# A minibinder against a Thermotogota flavin reductase family protein

Target sequence: MQPLDMKKQFGIFPMPIVVIGTLHGTKVNFMTAAWAVQVDHNPPMVGMALSKDHLTSANIKTAGWFSINIPTADHVVATDYVGIHSGSETDKSNAFPVFYSRQKKAPMIEGCALSMECRLVQTFEINSDPFFIGKIEALFANGNYLTDDKPDFSKMPPLLYCSTDGSYWQVGERVAKAWSVGRKKDD

Starting minibinder: HDELEYAIEFLRTQVRGSESQIRHLSVFLEEHEEELADGEDDDDDDDDAEEIEEEIEEYREVLRELRRQKAEAERRLRAAEAEERRRRQ

Structure prediction before any mutation:
Amino acid sequence: MQPLDMKKQFGIFPMPIVVIGTLHGTKVNFMTAAWAVQVDHNPPMVGMALSKDHLTSANIKTAGWFSINIPTADHVVATDYVGIHSGSETDKSNAFPVFYSRQKKAPMIEGCALSMECRLVQTFEINSDPFFIGKIEALFANGNYLTDDKPDFSKMPPLLYCSTDGSYWQVGERVAKAWSVGRKKDD
Amino acid sequence: HDELEYAIEFLRTQVRGSESQIRHLSVFLEEHEEELADGEDDDDDDDDAEEIEEEIEEYREVLRELRRQKAEAERRLRAAEAEERRRRQ
Repeated sequence: MQPLDMKKQFGIFPMPIVVIGTLHGTKVNFMTAAWAVQVDHNPPMVGMALSKDHLTSANIKTAGWFSINIPTADHVVATDYVGIHSGSETDKSNAFPVFYSRQKKAPMIEGCALSMECRLVQTFEINSDPFFIGKIEALFANGNYLTDDKPDFSKMPPLLYCSTDGSYWQVGERVAKAWSVGRKKDD
Repeated sequence: HDELEYAIEFLRTQVRGSESQIRHLSVFLEEHEEELADGEDDDDDDDDAEEIEEEIEEYREVLRELRRQKAEAERRLRAAEAEERRRRQ
């Protein structure tokens, strides 16, 4: 095993990519994030680590709502665009077509694999940066990616981000069935 | 090759994004205009009407900017599509 320089390599990869949608008044903003995670299932809750200096962080604190959107490879250019450019310096409001739930609390991206409208329920500080906890209040799926009314991963491969070289990847082949392949029936 | 194709897809997405935002914000504006008209028949105080009028003007300003952004994206898209056709000759 060979040591790496932690100033150049600092964490887990690959990471699933999400796009966060926020409102400030009537203005839509988007930001790509790689540090989002499921944190509970009943009720369904997500967590995400952001920089205190991002416009998205300010918008979440002010509005109390945000969306999480799961892009596919078809979205890679726009996903990278909103990840590069600061919403405080570049107007990103037209980067994606949007839709709203009946509550209309956060803009969700039309055509993503999944989109969820989340209500901010708690904020933690980690080295002065926020870790936001949100409750999923509405969940939408792109009908093109469903099989038997369930999200079908084979139709909607998410983008993965590899921080080692700044690259986007798709998932490869399905390897095995979970909760099954670890059972031996021979011998 | 992939550079021009990426640019065309990005610009198409920006046009769709602008159209989507214009549509949604126009509905929000119409709802606020209706709310203002309903409040004029009420003998409640005028502070609510001032807030609605300020929001209406904010919506109109954002709509003007979105229409400008859409027009720019459409111009760039037409240029990119014309370049693609030239490369196919």

The target is a flavin reductase family protein from Thermotogota. The site combines a helical patch (V77, A78, Y81), a mostly looped stretch from D91 to K104 with a short helix around N94, and a loop running into a strand (T26, K27, V28). All structures and binding changes here are computed predictions, not measurements.

Binder helix 1 supplies most of the starting interface, from Y6 and F10 on the helical patch to E31 in a salt bridge with target K104. Helix 2 meets target T26 and D91. Each round mutates the best design so far and is compared with it.

## Helix 1 along the target's helices and loop

Round 1. On this prediction, Y6R/F10Y/S18W would make binding far weaker. Beforehand, binder Y6 rests on target V77, binder F10 covers target V77, A78 and Y81, and binder S18 hydrogen-bonds to target N94. The variant cannot be placed reliably, so its contacts are unknown. Added polarity on a hydrophobic patch and added bulk at position 18 are both plausible causes.

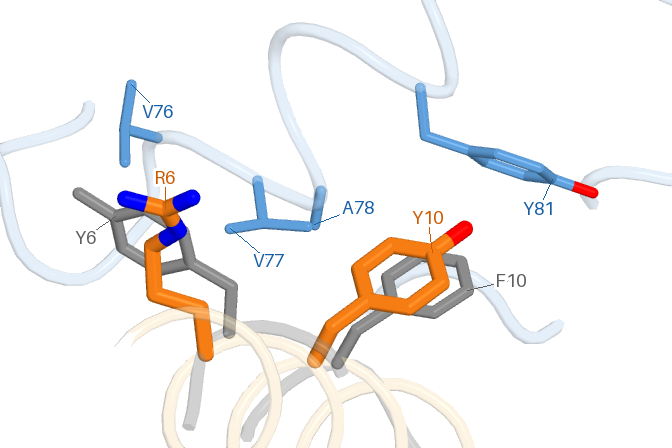
F10Y and Y6R overlaid on the earlier pose near target V76, V77, A78 and Y81, with old side chains gray, new ones orange and target residues blue. Each close-up shows one of several predicted models, with close polar atoms joined by dashes; the text counts only contacts that most of the models share.

Round 2. After S18R, the predicted affinity for the target is far lower, and no dependable binding arrangement emerges. This time position 18 changes alone. Serine hydrogen-bonds to target N94 at short range, and the much longer arginine probably cannot fit the same space.

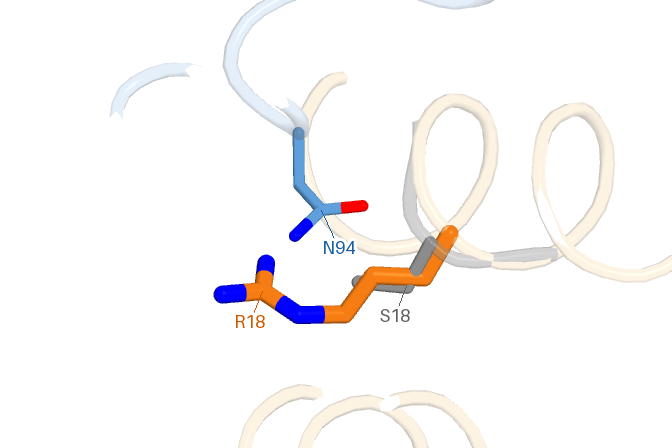
S18R beside target N94.

Round 3. In modelled binding, the G17D variant is severely impaired. Binder G17 only grazes target N94, F96 and P97, yet with aspartate the docking becomes uncertain. Glycine's lack of a side chain may be what lets the helix lie close, so a position with little contact is not necessarily free to change.

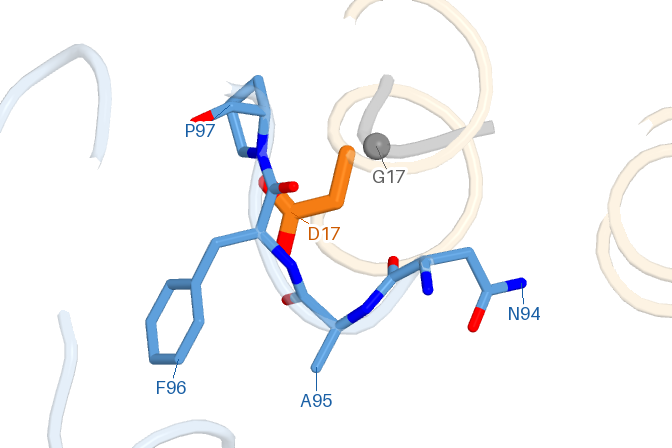
G17D overlaid on the earlier pose, with target N94, A95, F96 and P97.

Round 4. With H24Q, the modelled complex seems more loosely bound. Binder H24 hydrogen-bonds to the backbone of target V98 and leans on target Y100, whereas the variant has no trustworthy placement. Glutamine can also form hydrogen bonds, which suggests that the missing feature is the flat ring. The starting design remains the best so far.

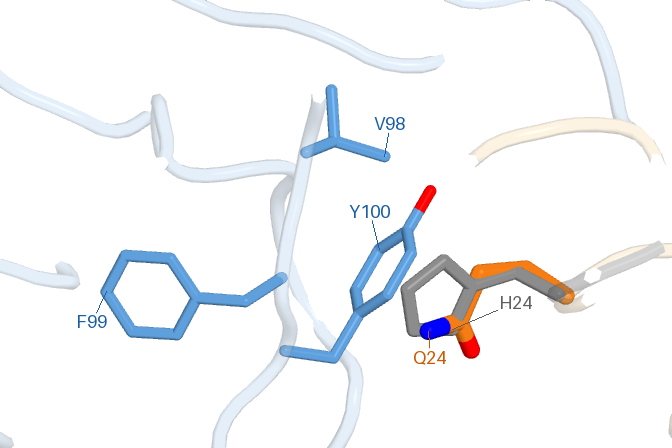
H24Q with target V98, F99 and Y100.

Round 5. Following F10L/Q14M, the binder is predicted to hold the target more tightly. Binder L10 keeps phenylalanine's contacts with target V77, A78 and Y81. Binder M14 still lies against target N94, as glutamine did, and now also reaches target Y81. The two aliphatic side chains may cover this patch better, though their shares cannot be separated. Both mutations are carried forward.

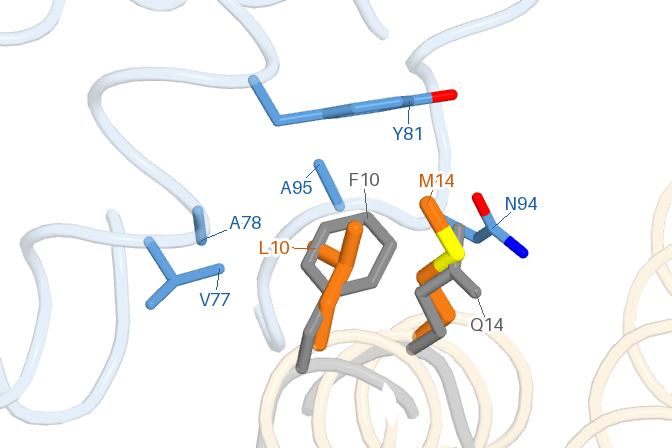
F10L and Q14M with target V77, A78, Y81, N94 and A95.

Round 6. On this prediction, L10V/F28L would weaken binding greatly. In the best design so far, binder L10 sits on target V77, A78 and Y81, and binder F28 lies along target K104. The variant's position is unresolved. Both side chains shrink and may fall short of their partners, and beta-branched valine also suits a helix less well than leucine. Neither is kept.

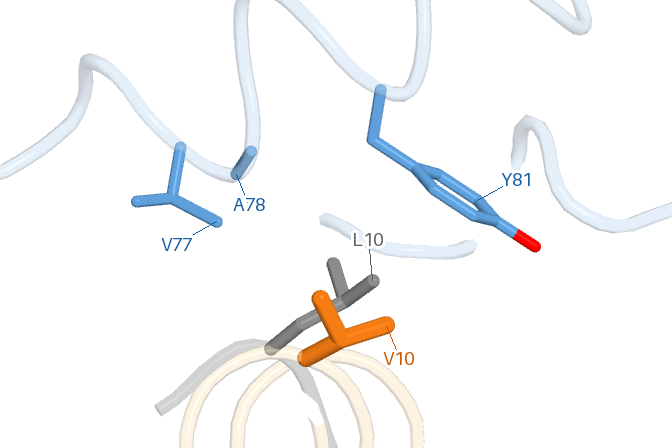
L10V with target V77, A78 and Y81.

## Helix 2 near target T26, and the face of helix 1

Round 7. After E58D, the computed affinity is higher. Binder E58 hydrogen-bonds to the backbone of target T26, while the shorter aspartate keeps the charge but only brushes that residue. The contacts do not explain the gain. E58D joins the best design so far.

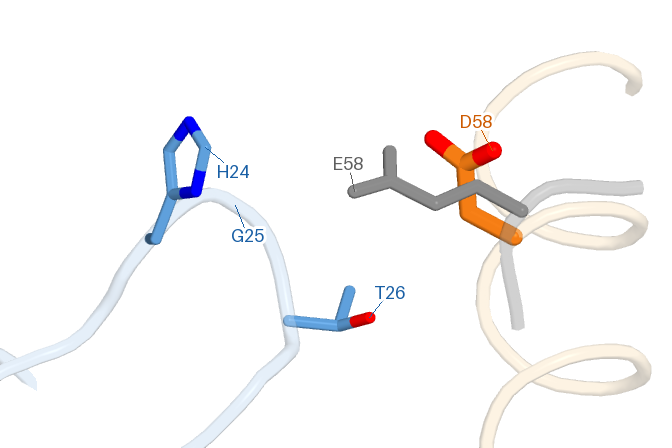
E58D with the target's H24, G25 and T26.

Round 8. In predicted binding, the L10Q/Y59F variant is heavily impaired, and it finds no convincing fit. Binder L10 had covered target V77, A78 and Y81, and binder Y59 had rested on target T26. A polar amide on the hydrophobic patch is a likely cost, but loss of the tyrosine hydroxyl could matter too. Both are dropped.

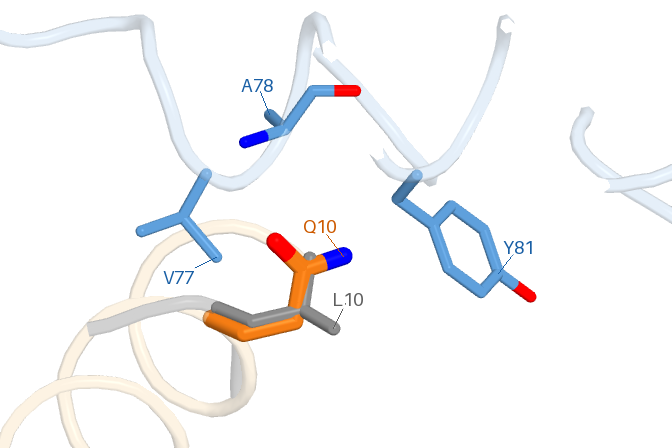
L10Q with target V77, A78 and Y81.

Round 9. Following G17E/S18D, the binder is expected to bind far less tightly. The light touch of binder G17 on target N94, F96 and P97 and the hydrogen bond from binder S18 to target N94 give way to an uncertain arrangement. As in rounds 2 and 3, larger, charged side chains seem to suit this close approach poorly. The pair is discarded.

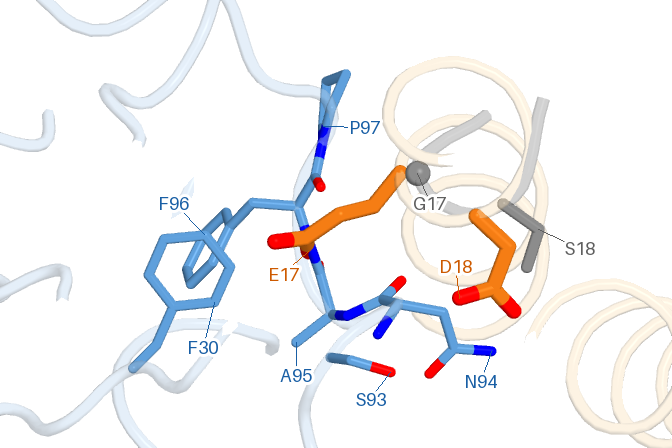
G17E and S18D overlaid on the earlier pose, with target F30 and S93 through P97.

Round 10. With H24Y, the predicted complex seems about as tightly bound. Tyrosine gives up histidine's hydrogen bond to the backbone of target V98, but stays against target V98 and Y100 and adds target F99. Together with round 4, this suggests that an aromatic ring matters more here than the hydrogen bond. The binder keeps H24.

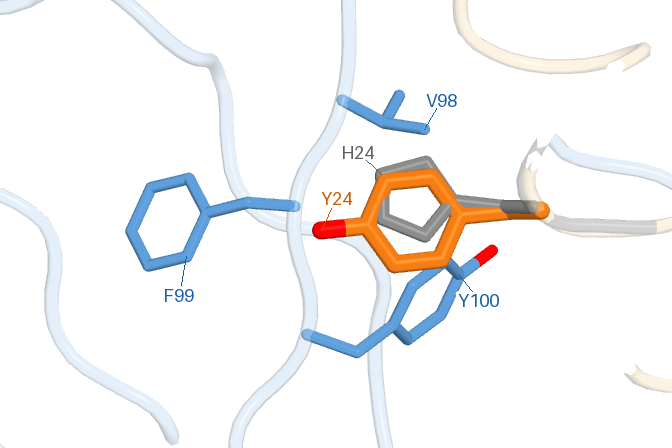
H24Y with target V98, F99 and Y100.

Round 11. On this prediction, L10T/Q21M would make binding much weaker. Binder Q21 nestles against target V28 and V98 and hydrogen-bonds to the backbone of target S93 and F96, bonds that methionine cannot replace. Threonine offers target V77, A78 and Y81 less hydrophobic surface than binder L10 does. With no reliable structure for the variant, either change could be responsible, and neither is kept.

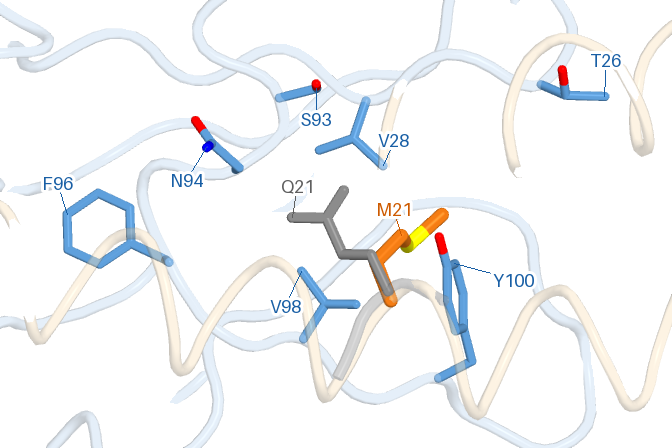
Q21M overlaid on the earlier pose, with target residues including V28, S93, F96 and V98.

## Binder positions 13, 62 and 69 and their neighbours

Round 12. After T13Y/V62T, the predicted affinity is higher. Binder T13 only skims target A78 and N94 through P97, whereas tyrosine settles on target A78. Binder V62 hardly meets target T26, whereas threonine, similar in shape but bearing a hydroxyl, both rests against it and hydrogen-bonds to it. Binder D58 also gains a backbone hydrogen bond with target T26. Either mutation may drive the gain, and both are carried forward.

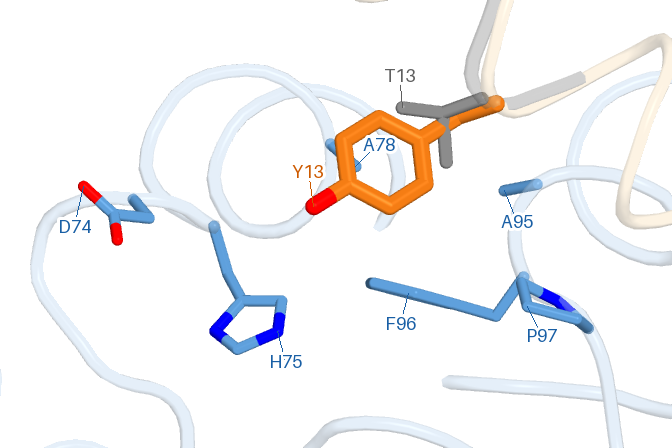
T13Y with target D74, H75, A78, A95, F96 and P97.

Round 13. In computed binding, the S20A/Q69E variant is impaired. Alanine keeps serine's contact with target P97 but loses its hydrogen bond to the backbone of target V98. Binder Q69, by now only brushing target N94, becomes a negative charge near target D91. Binder Q21 also loses its bond to the backbone of target F96. Lost hydrogen bonds and charge repulsion could both contribute, and the pair is dropped.

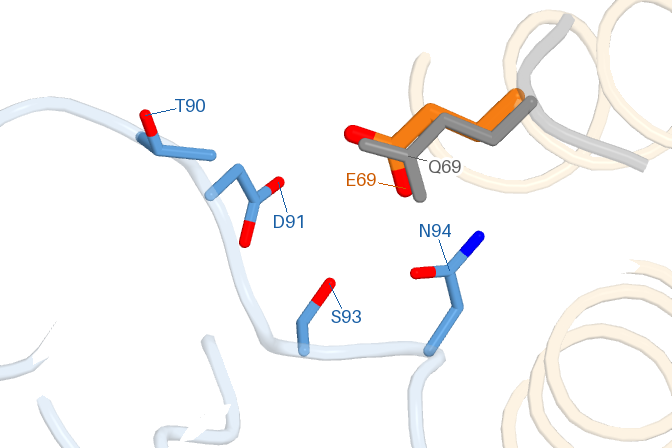
Q69E with target T90, D91, S93 and N94.

Round 14. With E9Q/Y13N/Q69M, the modelled complex seems more tightly bound. Binder Q9 touches target V77 as glutamate did, without the charge. Binder N13 gives up tyrosine's packing on target A78 and only grazes target A78, N94 and A95. Binder M69 turns a glancing contact with target N94 into a firm one. That packing, or less charge beside the hydrophobic patch, may explain the gain, and the ring at position 13 appears dispensable. All three are carried forward.

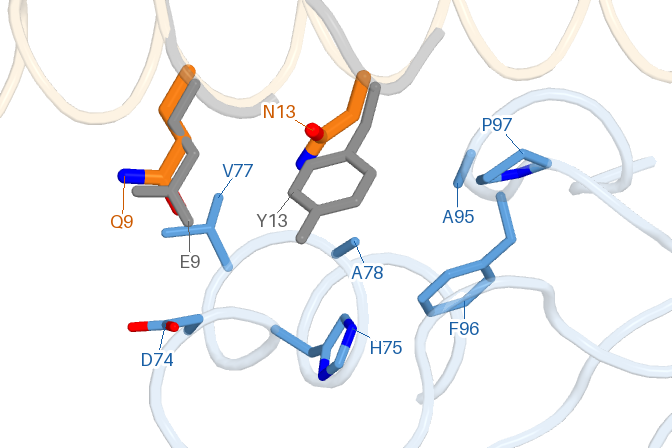
Y13N and E9Q with target residues including D74, V77, A78 and A95.

Round 15. Following N13F/T62L, the binder is predicted to bind less tightly. Unlike asparagine, binder F13 presses against target H75, A78, F96 and P97, and binder L10 picks up contact with target A78. Binder L62 still meets target T26 and K27 but lacks threonine's hydrogen bond to T26. Binder D58 loses its backbone bond with that residue, and binder Q21 loses its bond to target F96 and its contact with target V98. The added hydrophobic contact apparently does not repay these losses, and neither mutation is kept.

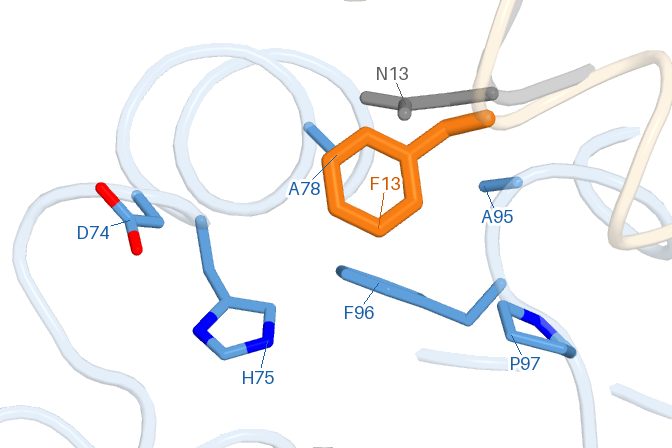
N13F with target D74, H75, A78, A95, F96 and P97.

Round 16. On this prediction, R16M would leave binding about the same. Arginine and methionine alike make only passing contact with target P97, so this position probably lies at the rim of the interface. The binder keeps R16.

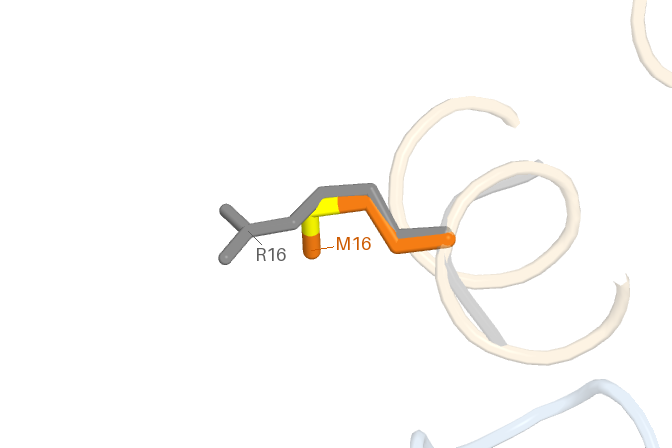
R16M, with no target residue near enough to be drawn.

Round 17. After E55L/T62L, the predicted affinity is far lower. Binder E55 has no consistent target contact, and leucine there scarcely reaches target T26. Binder L62 still rests on target T26, but without threonine's hydrogen bond or its contact with target K27. Also gone are the backbone hydrogen bonds linking binder Q21 to target F96 and binder D58 to target T26, and the salt bridge from binder E65 to target K27. T62L is shared with round 15, which makes it a suspect, though it is never tested alone. Both mutations are dropped.

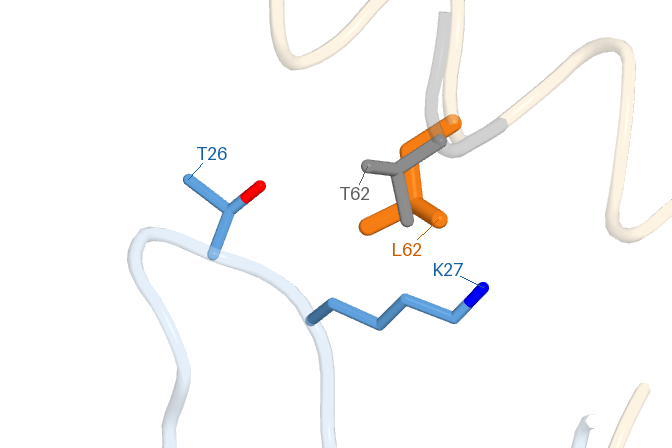
T62L with target T26 and K27.

## The whole interface

The best design overall comes from round 14. It carries E9Q/F10L/T13N/Q14M/E58D/V62T/Q69M relative to the start and is predicted to bind far more strongly, with a confidently modelled interface.

Final sequence: HDELEYAIQLLRNMVRGSESQIRHLSVFLEEHEEELADGEDDDDDDDDAEEIEEEIEDYRETLRELRRMKAEAERRLRAAEAEERRRRQ

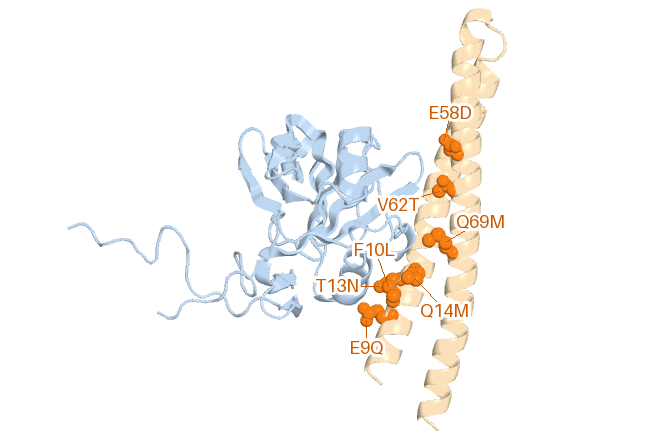
The final complex, with the target pale blue, the binder pale orange and the side chains that differ from the start as orange spheres.

Over target V77 and Y81, the predictions favor a largely hydrophobic face, built from binder Y6, L10 and M14 with an uncharged Q9 alongside. Tyrosine, valine, glutamine and threonine at position 10 all accompany large predicted losses, although always with other mutations.

Along target S93 to Y100, they favor a close approach and hydrogen bonds: glycine at binder position 17, serine at 18 and 20, and glutamine at 21 to engage the target backbone. Larger, charged residues at 17 or 18 are the clearest thing to avoid. Position 24 appears to need an aromatic ring, either histidine or tyrosine. Binder F28 and E31 finish this face by packing and pairing with target K104, while position 16 tolerates methionine and position 13 needs no large side chain.

On helix 2, the predictions favor aspartate over glutamate at 58 and, less certainly, a small hydrogen-bonding threonine over leucine at 62. These join binder Y59 around target T26, while binder E65 pairs with target K27. At position 69, on evidence from combined mutations only, they favor a neutral methionine against target N94 and disfavor another negative charge near target D91.